# Side-chain replacements in a nanobody against an OmpR/PhoB-type domain protein

Target, an OmpR/PhoB-type domain-containing protein from Actinomycetota (possibly a single domain of it): MEVERDGEVLHVGCLEIRAAEGLALADGRALSLSVREFGLLVTLARRAGRIVRRGDLYALVWGSALRPGDRSIDVYIHKLRAKLEDALPEWQFIHTHIGFGYRLAPESSHDVDAGAHAPGGDGMNGSAFTATTADRSQTRSSS

Starting nanobody (VHH): EVQLVESGGGLVQAGGSLRLSCVASGITLEGYAMAWYRQPPGNERDWVATIGRSRTYYADSVKGRFTVSRDNAKNTLYLQMNSLEPEDTATYYCWDFRKKIWGQGTLVTVSS

Folding the sequences together gives this model.
């Protein structure tokens, strides 16, 4: 499992994620996530814009290897996606890359219909889209 | 050796109040983020409230009704729950972000 850094704050569009406090703020409103949903969100946010393979994502959040046929990660991703879309209906954040994994990146719902066939759907409307890690000087180096 | 023990749950009528306690042993609560989560029957454990070093945060569904606090001398985390609704029925757990441990939970049942 990844070690939470003290004071880590990640920004992905209008999401603010405070890892040490287990908080995900959507336009300043705190989302009610399960521990697994939050773990998935943080892990993807640290790698914002990158495809994270299902097995790697599972291992980082659950701390063990994903078994063949185990769909639990996909169930949790579905629930997390639904909560994000309910809170921020103008945006899609979690993108499925069939055969590879999941990617967290803000994409306008308006642009999704226009670019729905493009791999990686990066049609974002004027917002910064990289996760911002809080300064590493507030935490000792991760080991 | 590190343990969190929740208590204070019970049966209460809608509109009523309860105060939950989470007593920590083997770990100091002062200065560290702690949280309450709840698991409604047949559902997952969802976040309720966090107390950080200087600020508190609440899920929208409980904001204005619930208050998280701590007593450093007793090494105890509290959740004051007011204006309880049947939808608040759940087992309530405290959570430590450093050790990633749960207590055993305390059941709250809100009758209409």
């Amino acid at each position: 499992m990844e070690v939470e850094r003290d004071g880590e704050v990640l920004h992905v569009g209008c999401l603010e994620i405070r890892a040490a406090e287990g908080l995900a703020l959507a336009d300043g409103r705190a989302l009610s996530l399960s521990v697994r949903e939050f773990g998935l969100l943080v892990t993807l946010a640290r790698r914002a814009g990158r495809i994270v393979r299902r097995g790697d994502l599972y291992a980082l959040v659950w701390g063990s290897a994903l078994r063949p046929g185990d769909r639990s990660i996909d169930v949790y991703i579905h629930k997390l996606r639904a909560k994000l879309e309910d809170a921020l209906p103008e945006w899609q954040f979690i993108h499925t890359h069939i055969g590879f994994g999941y990617r967290l990146a803000p994409e306008s719902s308006h642009d999704v219909d226009a670019g729905a066939h493009a791999p990686g759907g990066d049609g974002m409307n004027g917002s910064a889209f990289t996760a911002t890690t809080a300064d590493r000087s507030q935490t000792r180096s991760s080991s | 050796e590190v343990q969190l023990v929740e208590s204070g749950g019970g049966l209460v009528q809608a509109g009523g109040s309860l105060r939950l306690s989470c007593v920590a042993s083997g770990i100091t609560l002062e200065g560290y983020a702690m949280a309450w989560y709840r698991q409604p029957p047949g559902n997952e454990r969802d976040w309720v409230a966090t107390i950080g070093r200087s600020r508190t945060y609440y899920a929208d569904s409980v904001k204005g009704r619930f208050t998280v606090s701590r007593d450093n001398a007793k090494n105890t985390l509290y959740l004051q729950m007011n204006s309880l609704e049947p939808e608040d029925t759940a087992t309530y757990y405290c959570w430590d972000f450093r050790k990633k441990i749960w207590g055993q939970g305390t059941l709250v049942t809100v009758s209409s």

The site spans target Glu21 to Leu23, the loop from Ala30 to Ser34, and helical Val35. Nanobody Trp47 lies along that loop, while Tyr37, Trp95 and Trp102 surround target Val35. Numbering is sequential along each chain, not an antibody scheme.

All structures and binding effects are a prediction model's plausible estimates, not measurements. Each variant is made from, and compared with, the working design, the best one so far.

## 1. p.Phe97Trp + p.Lys100Ser

This CDR3 pair is predicted to weaken binding. In the starting nanobody, Phe97 rests against target Glu21 and Gly22, and Lys100 forms a salt bridge with target Glu4. The variant has no reliable placement. A larger ring may fit poorly and serine cannot keep the charge pair, but their effects are not separated.

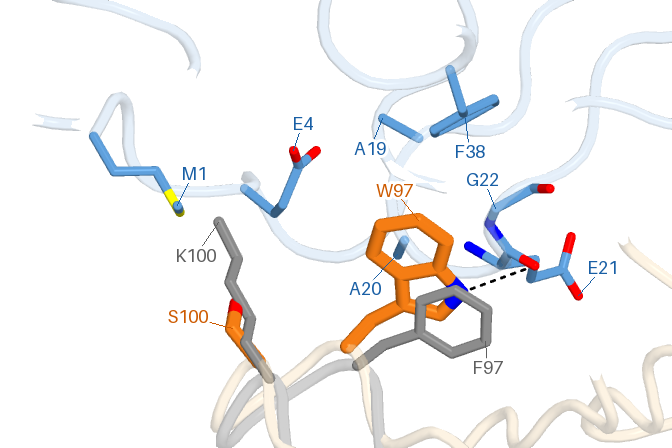
Replacements p.Phe97Trp + p.Lys100Ser near target Glu4, Glu21 and Gly22, with old side chains gray, new ones orange and target residues blue. Throughout, dashed lines are the polar contacts of just the one model drawn; only those that persist from model to model count as bonds in the text.

## 2. p.Tyr57Asp + p.Phe97Tyr

The predicted effect is negative. Nanobody Tyr57, in CDR2, covers target Leu23, a nonpolar surface that aspartate would suit poorly. Tyrosine at 97 adds a hydroxyl to the ring beside target Glu21 and Gly22. With no dependable model of the complex, either replacement could be responsible.

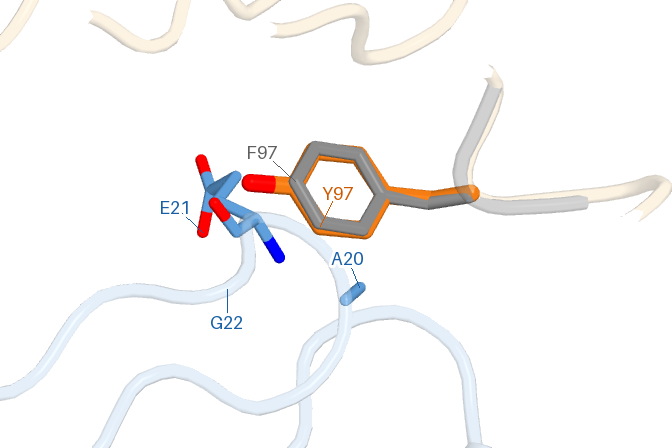
The p.Phe97Tyr replacement, overlaid on the earlier pose, beside target Ala20, Glu21 and Gly22.

## 3. p.Tyr57Lys + p.Tyr58Asp + p.Phe97Tyr

Together, these replacements are predicted to weaken binding. Charged side chains displace the nanobody's Tyr57, on target Leu23, and Tyr58, which only grazes target Ala30. Lost nonpolar cover is a possible cost, but Tyr97 is also present and the binding geometry is uncertain.

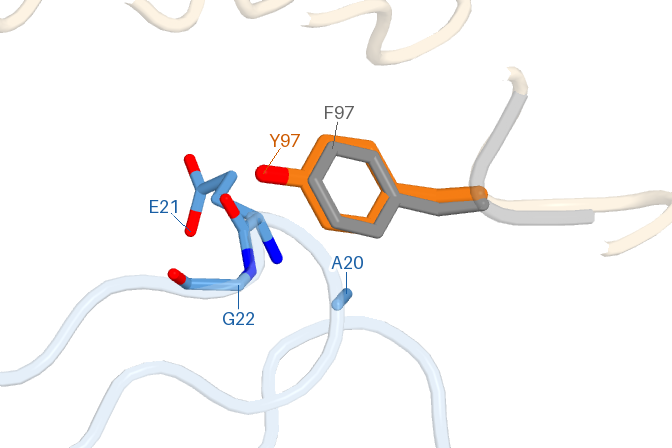
Target Ala20, Glu21 and Gly22 with p.Phe97Tyr superimposed on the earlier pose.

## 4. p.Tyr57Glu + p.Phe97Tyr

Here too the predicted effect is negative. Glutamate reaches further than aspartate but still offers a charge to target Leu23, and no trustworthy pose emerges. Because every charged replacement at nanobody position 57 comes with Tyr97, the two positions cannot be judged apart. The starting sequence remains the working design.

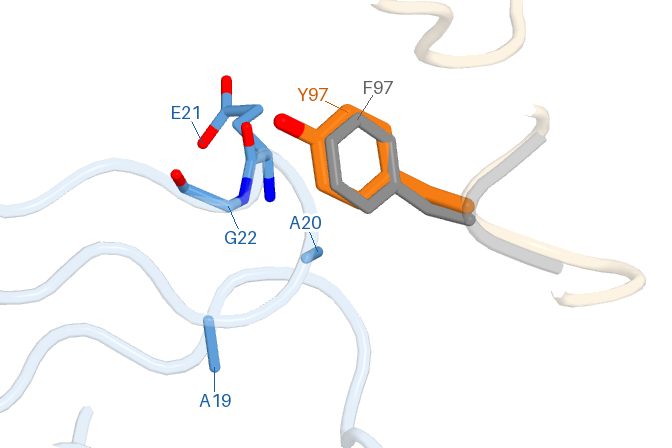
An overlay of p.Phe97Tyr on the earlier pose, near target Ala19 to Gly22.

## 5. p.Ser54Glu

This CDR2 replacement is predicted to strengthen binding. Neither serine nor glutamate holds a persistent contact with the target, so the contacts do not explain the gain. Glu54 enters the working design.

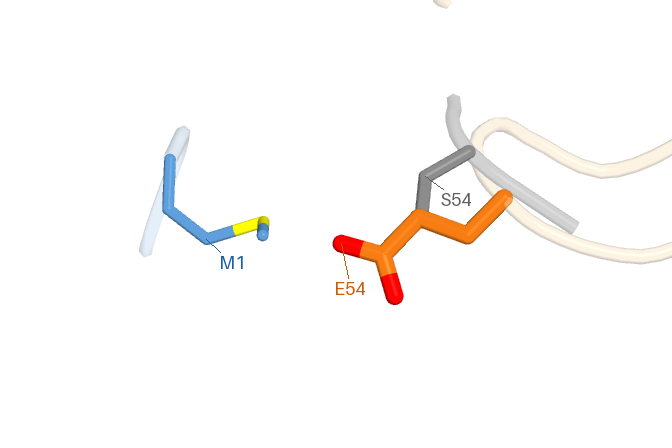
The p.Ser54Glu replacement, shown with target Met1.

## 6. p.Thr28Ser + p.Tyr32Ser

The predicted effect of these CDR1 replacements is positive. Neither position engages the target consistently, before or after. Smaller side chains might alter how the loop settles, but that is conjecture. Both serines are carried forward.

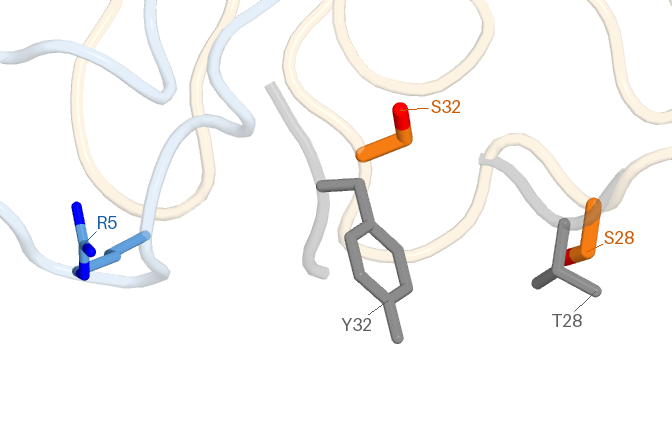
Replacements p.Thr28Ser + p.Tyr32Ser, shown with target Arg5.

## 7. p.Lys100Trp

Tryptophan here is predicted to weaken binding. Nanobody position 100 gives up its salt bridge with target Glu4 and leans on target Val35 instead. That valine already has aromatic partners, so in this arrangement another ring may add too little to repay the lost charge pair.

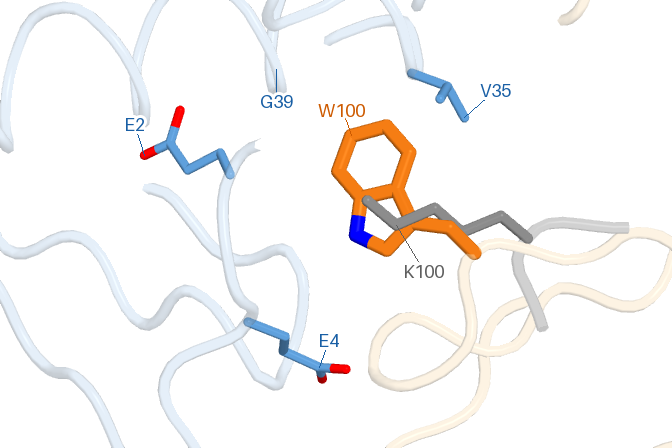
The p.Lys100Trp replacement among target Glu2, Glu4, Val35 and Gly39.

## 8. p.Arg53Asn + p.Tyr57Gly + p.Lys99Asn

The predicted effect is strongly negative. In the working design, Arg53 pairs with target Asp6, Tyr57 covers target Leu23, Leu25 and Ala30, and Lys99 has no lasting partner. The variant cannot be placed with confidence. Removing a salt bridge and a broad ring together may leave too little to hold this pose, though a contribution from Asn99 is not excluded.

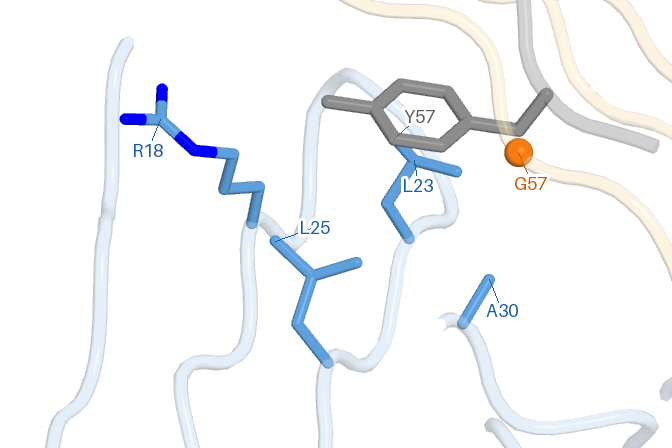
The p.Tyr57Gly replacement with target Arg18, Leu23, Leu25 and Ala30.

## 9. p.Ala33Tyr + p.Lys100Arg

This pair is predicted to weaken binding greatly. Nanobody Ala33, in CDR1, sits against target Glu21, where tyrosine may be too bulky. Arginine keeps the charge that Lys100 offers target Glu4. Crowding at 33 is thus the more natural suspect, but it is not isolated and no credible complex is obtained.

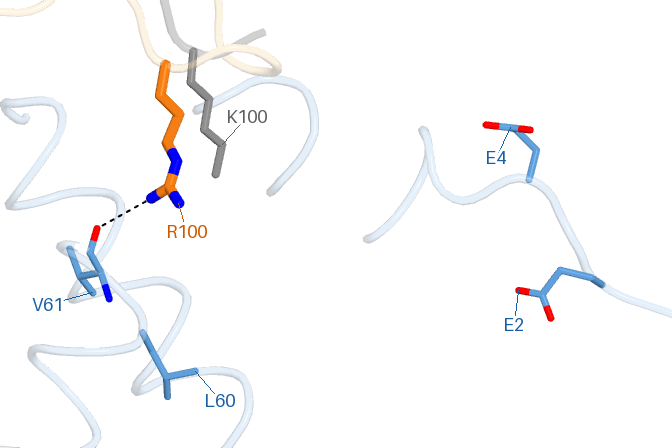
The p.Lys100Arg replacement with target Glu2, Glu4, Leu60 and Val61.

## 10. p.Phe97Leu

For leucine, the predicted effect is negative. It still meets target Glu21 but loses Gly22, suggesting that a flat ring covers the exposed backbone at this glycine better than a branched chain does. Nanobody Tyr57 also leaves target Ala30. New contacts from framework Glu44 to target Ser34 and from nanobody Asp60 to target Arg29 apparently do not compensate.

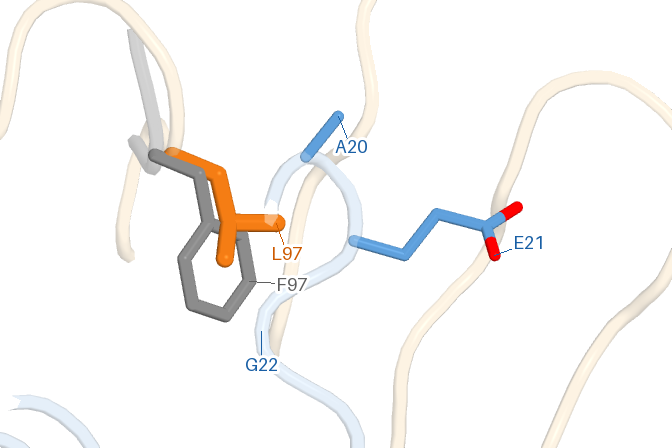
Target Ala20, Glu21 and Gly22 around p.Phe97Leu.

## 11. p.Arg53Gly + p.Phe97Met

These replacements are predicted to weaken binding. Nanobody Met97 keeps contact with target Glu21 and Gly22, whereas Gly53 loses the salt bridge to target Asp6 and gains nothing. The cost could lie in that loss, in methionine's greater flexibility, or in both.

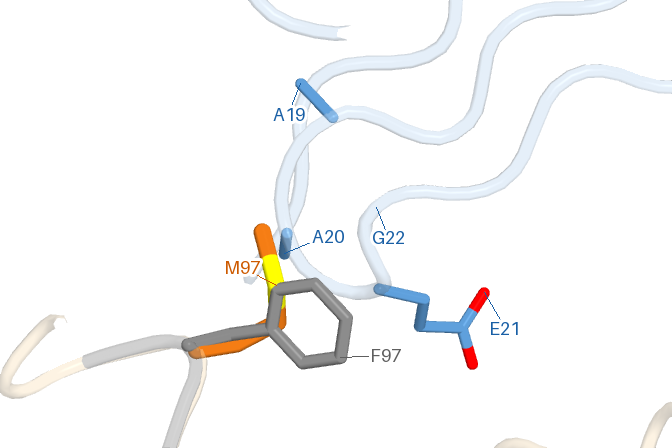
The p.Phe97Met replacement beside target Ala19 to Gly22.

## 12. p.Phe97Ser

Serine has a negative predicted effect. It leaves target Glu21 and Gly22 and merely brushes Ala20, and the nanobody shifts. Framework Arg45 and Trp47 gain main-chain hydrogen bonds with target Val35 and Leu33, respectively, but nanobody Tyr57 loses target Ala30 and Trp95 loses target Val35. The ring at 97 probably helps seat the surrounding interface. The working design is still that of variant 6.

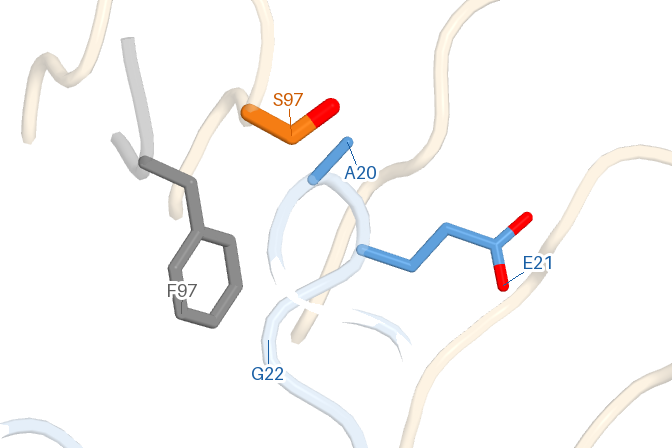
The p.Phe97Ser replacement near target Ala20, Glu21 and Gly22.

## 13. p.Arg53Asn + p.Tyr57Gly + p.Lys100Trp

This combination is predicted to strengthen binding greatly. The nanobody adopts a shifted pose and gives up its salt bridges to target Asp6 and Glu4. Its Asn53 makes a backbone hydrogen bond to target Glu21, Gly57 scarcely reaches target Leu23, and Trp100 settles against target Met1, Arg36 and Gly39.

Unchanged residues find new partners. Nanobody Glu54 forms a salt bridge with target Arg18, Tyr37 hydrogen-bonds to the backbone of target Leu33, and Thr50 meets target Gly22. Nanobody Phe97 leaves Glu21 and now lies on target Gly22 and Phe38, while Glu44 moves away from the like-charged target Glu37.

Trp100 is unfavorable alone (variant 7), as are Asn53 and Gly57 with Asn99 (variant 8), so the replacements appear to depend on one another. Smaller CDR2 side chains may permit a shift that the tryptophan then stabilizes. All three join the working design.

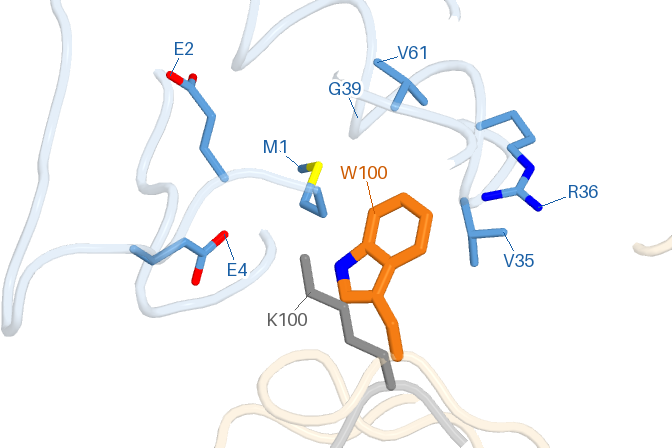
The p.Lys100Trp replacement with target Met1, Glu4, Val35, Arg36 and Gly39.

## 14. p.Asn53Tyr + p.Thr56Val

The predicted effect is strongly negative. Nanobody Tyr53 keeps the backbone hydrogen bond to target Glu21 and adds packing on Ala20 and Glu21, while Val56, like threonine, only skims target Leu23. Elsewhere, nanobody Trp47 loses target Leu23, and Trp100 trades target Met1 and Arg36 for Val61. Added bulk in CDR2 may unseat both tryptophans, though neither replacement is tested alone.

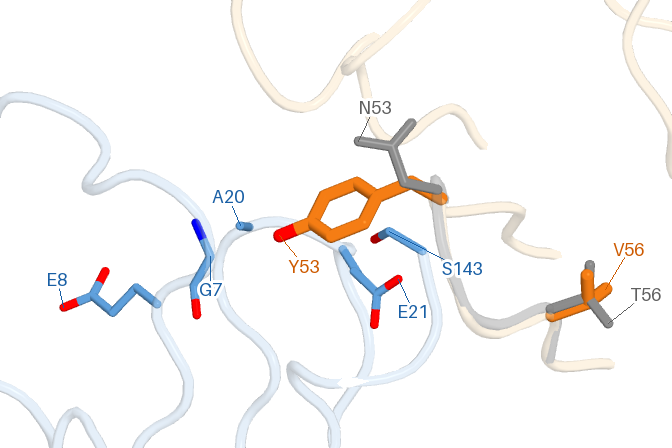
Replacements p.Asn53Tyr + p.Thr56Val, with target Ala20 and Glu21 among the residues drawn.

## 15. p.Asn53Asp + p.Glu54Asp + p.Phe97Tyr

This set is predicted to weaken binding greatly, and its pose is unresolved. In the working design, the backbones of Asn53 and Glu54 bond to target Glu21. Asp53 would bring another negative charge toward that carboxylate, and the shorter Asp54 might not reach target Arg18. Tyr97 also adds a polar group near target Gly22 and Phe38. Any of these could contribute.

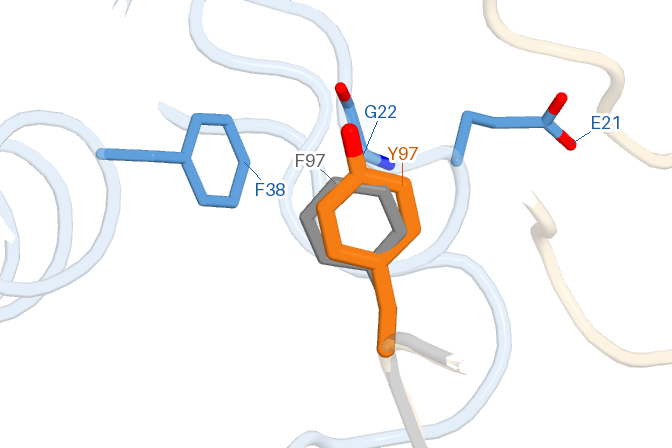
The p.Phe97Tyr replacement, laid over the earlier pose, with target Glu21, Gly22 and Phe38.

## The final design and what the target favors

Variant 13 is the best overall, carrying p.Thr28Ser + p.Tyr32Ser + p.Arg53Asn + p.Ser54Glu + p.Tyr57Gly + p.Lys100Trp. Its interface is modelled with confidence, and it is predicted to bind far more strongly than the starting nanobody.

Final sequence: EVQLVESGGGLVQAGGSLRLSCVASGISLEGSAMAWYRQPPGNERDWVATIGNERTGYADSVKGRFTVSRDNAKNTLYLQMNSLEPEDTATYYCWDFRKWIWGQGTLVTVSS

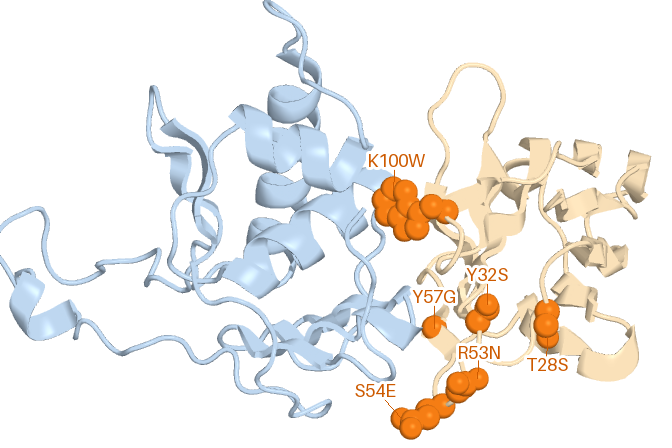
The whole final complex, with the target pale blue, the nanobody pale orange and side chains that differ from the start as orange spheres.

The predictions favor a largely aromatic binding face. Nanobody Tyr37, Trp95 and Trp102 enclose target Val35, and Trp47 covers target Leu23 and Ala30 to Ser32, although none of these is varied. Phenylalanine is preferred at 97, over target Gly22 and Phe38. Tryptophan at 100 suits target Met1, Arg36 and Gly39, but is favored only alongside Asn53 and Gly57.

Polar contacts complete the interface. The nanobody backbone from 53 to 55 hydrogen-bonds to target Glu21, while glutamates at 54 and 44 pair with target Arg18 and Lys79, respectively.

The predictions argue against leucine or serine at 97. Less certainly, because these occur only in combinations, they disfavor tyrosine, tryptophan or methionine there, charge at 57, a bulky ring at 33 or 53, and aspartates at 53 and 54 near target Glu21.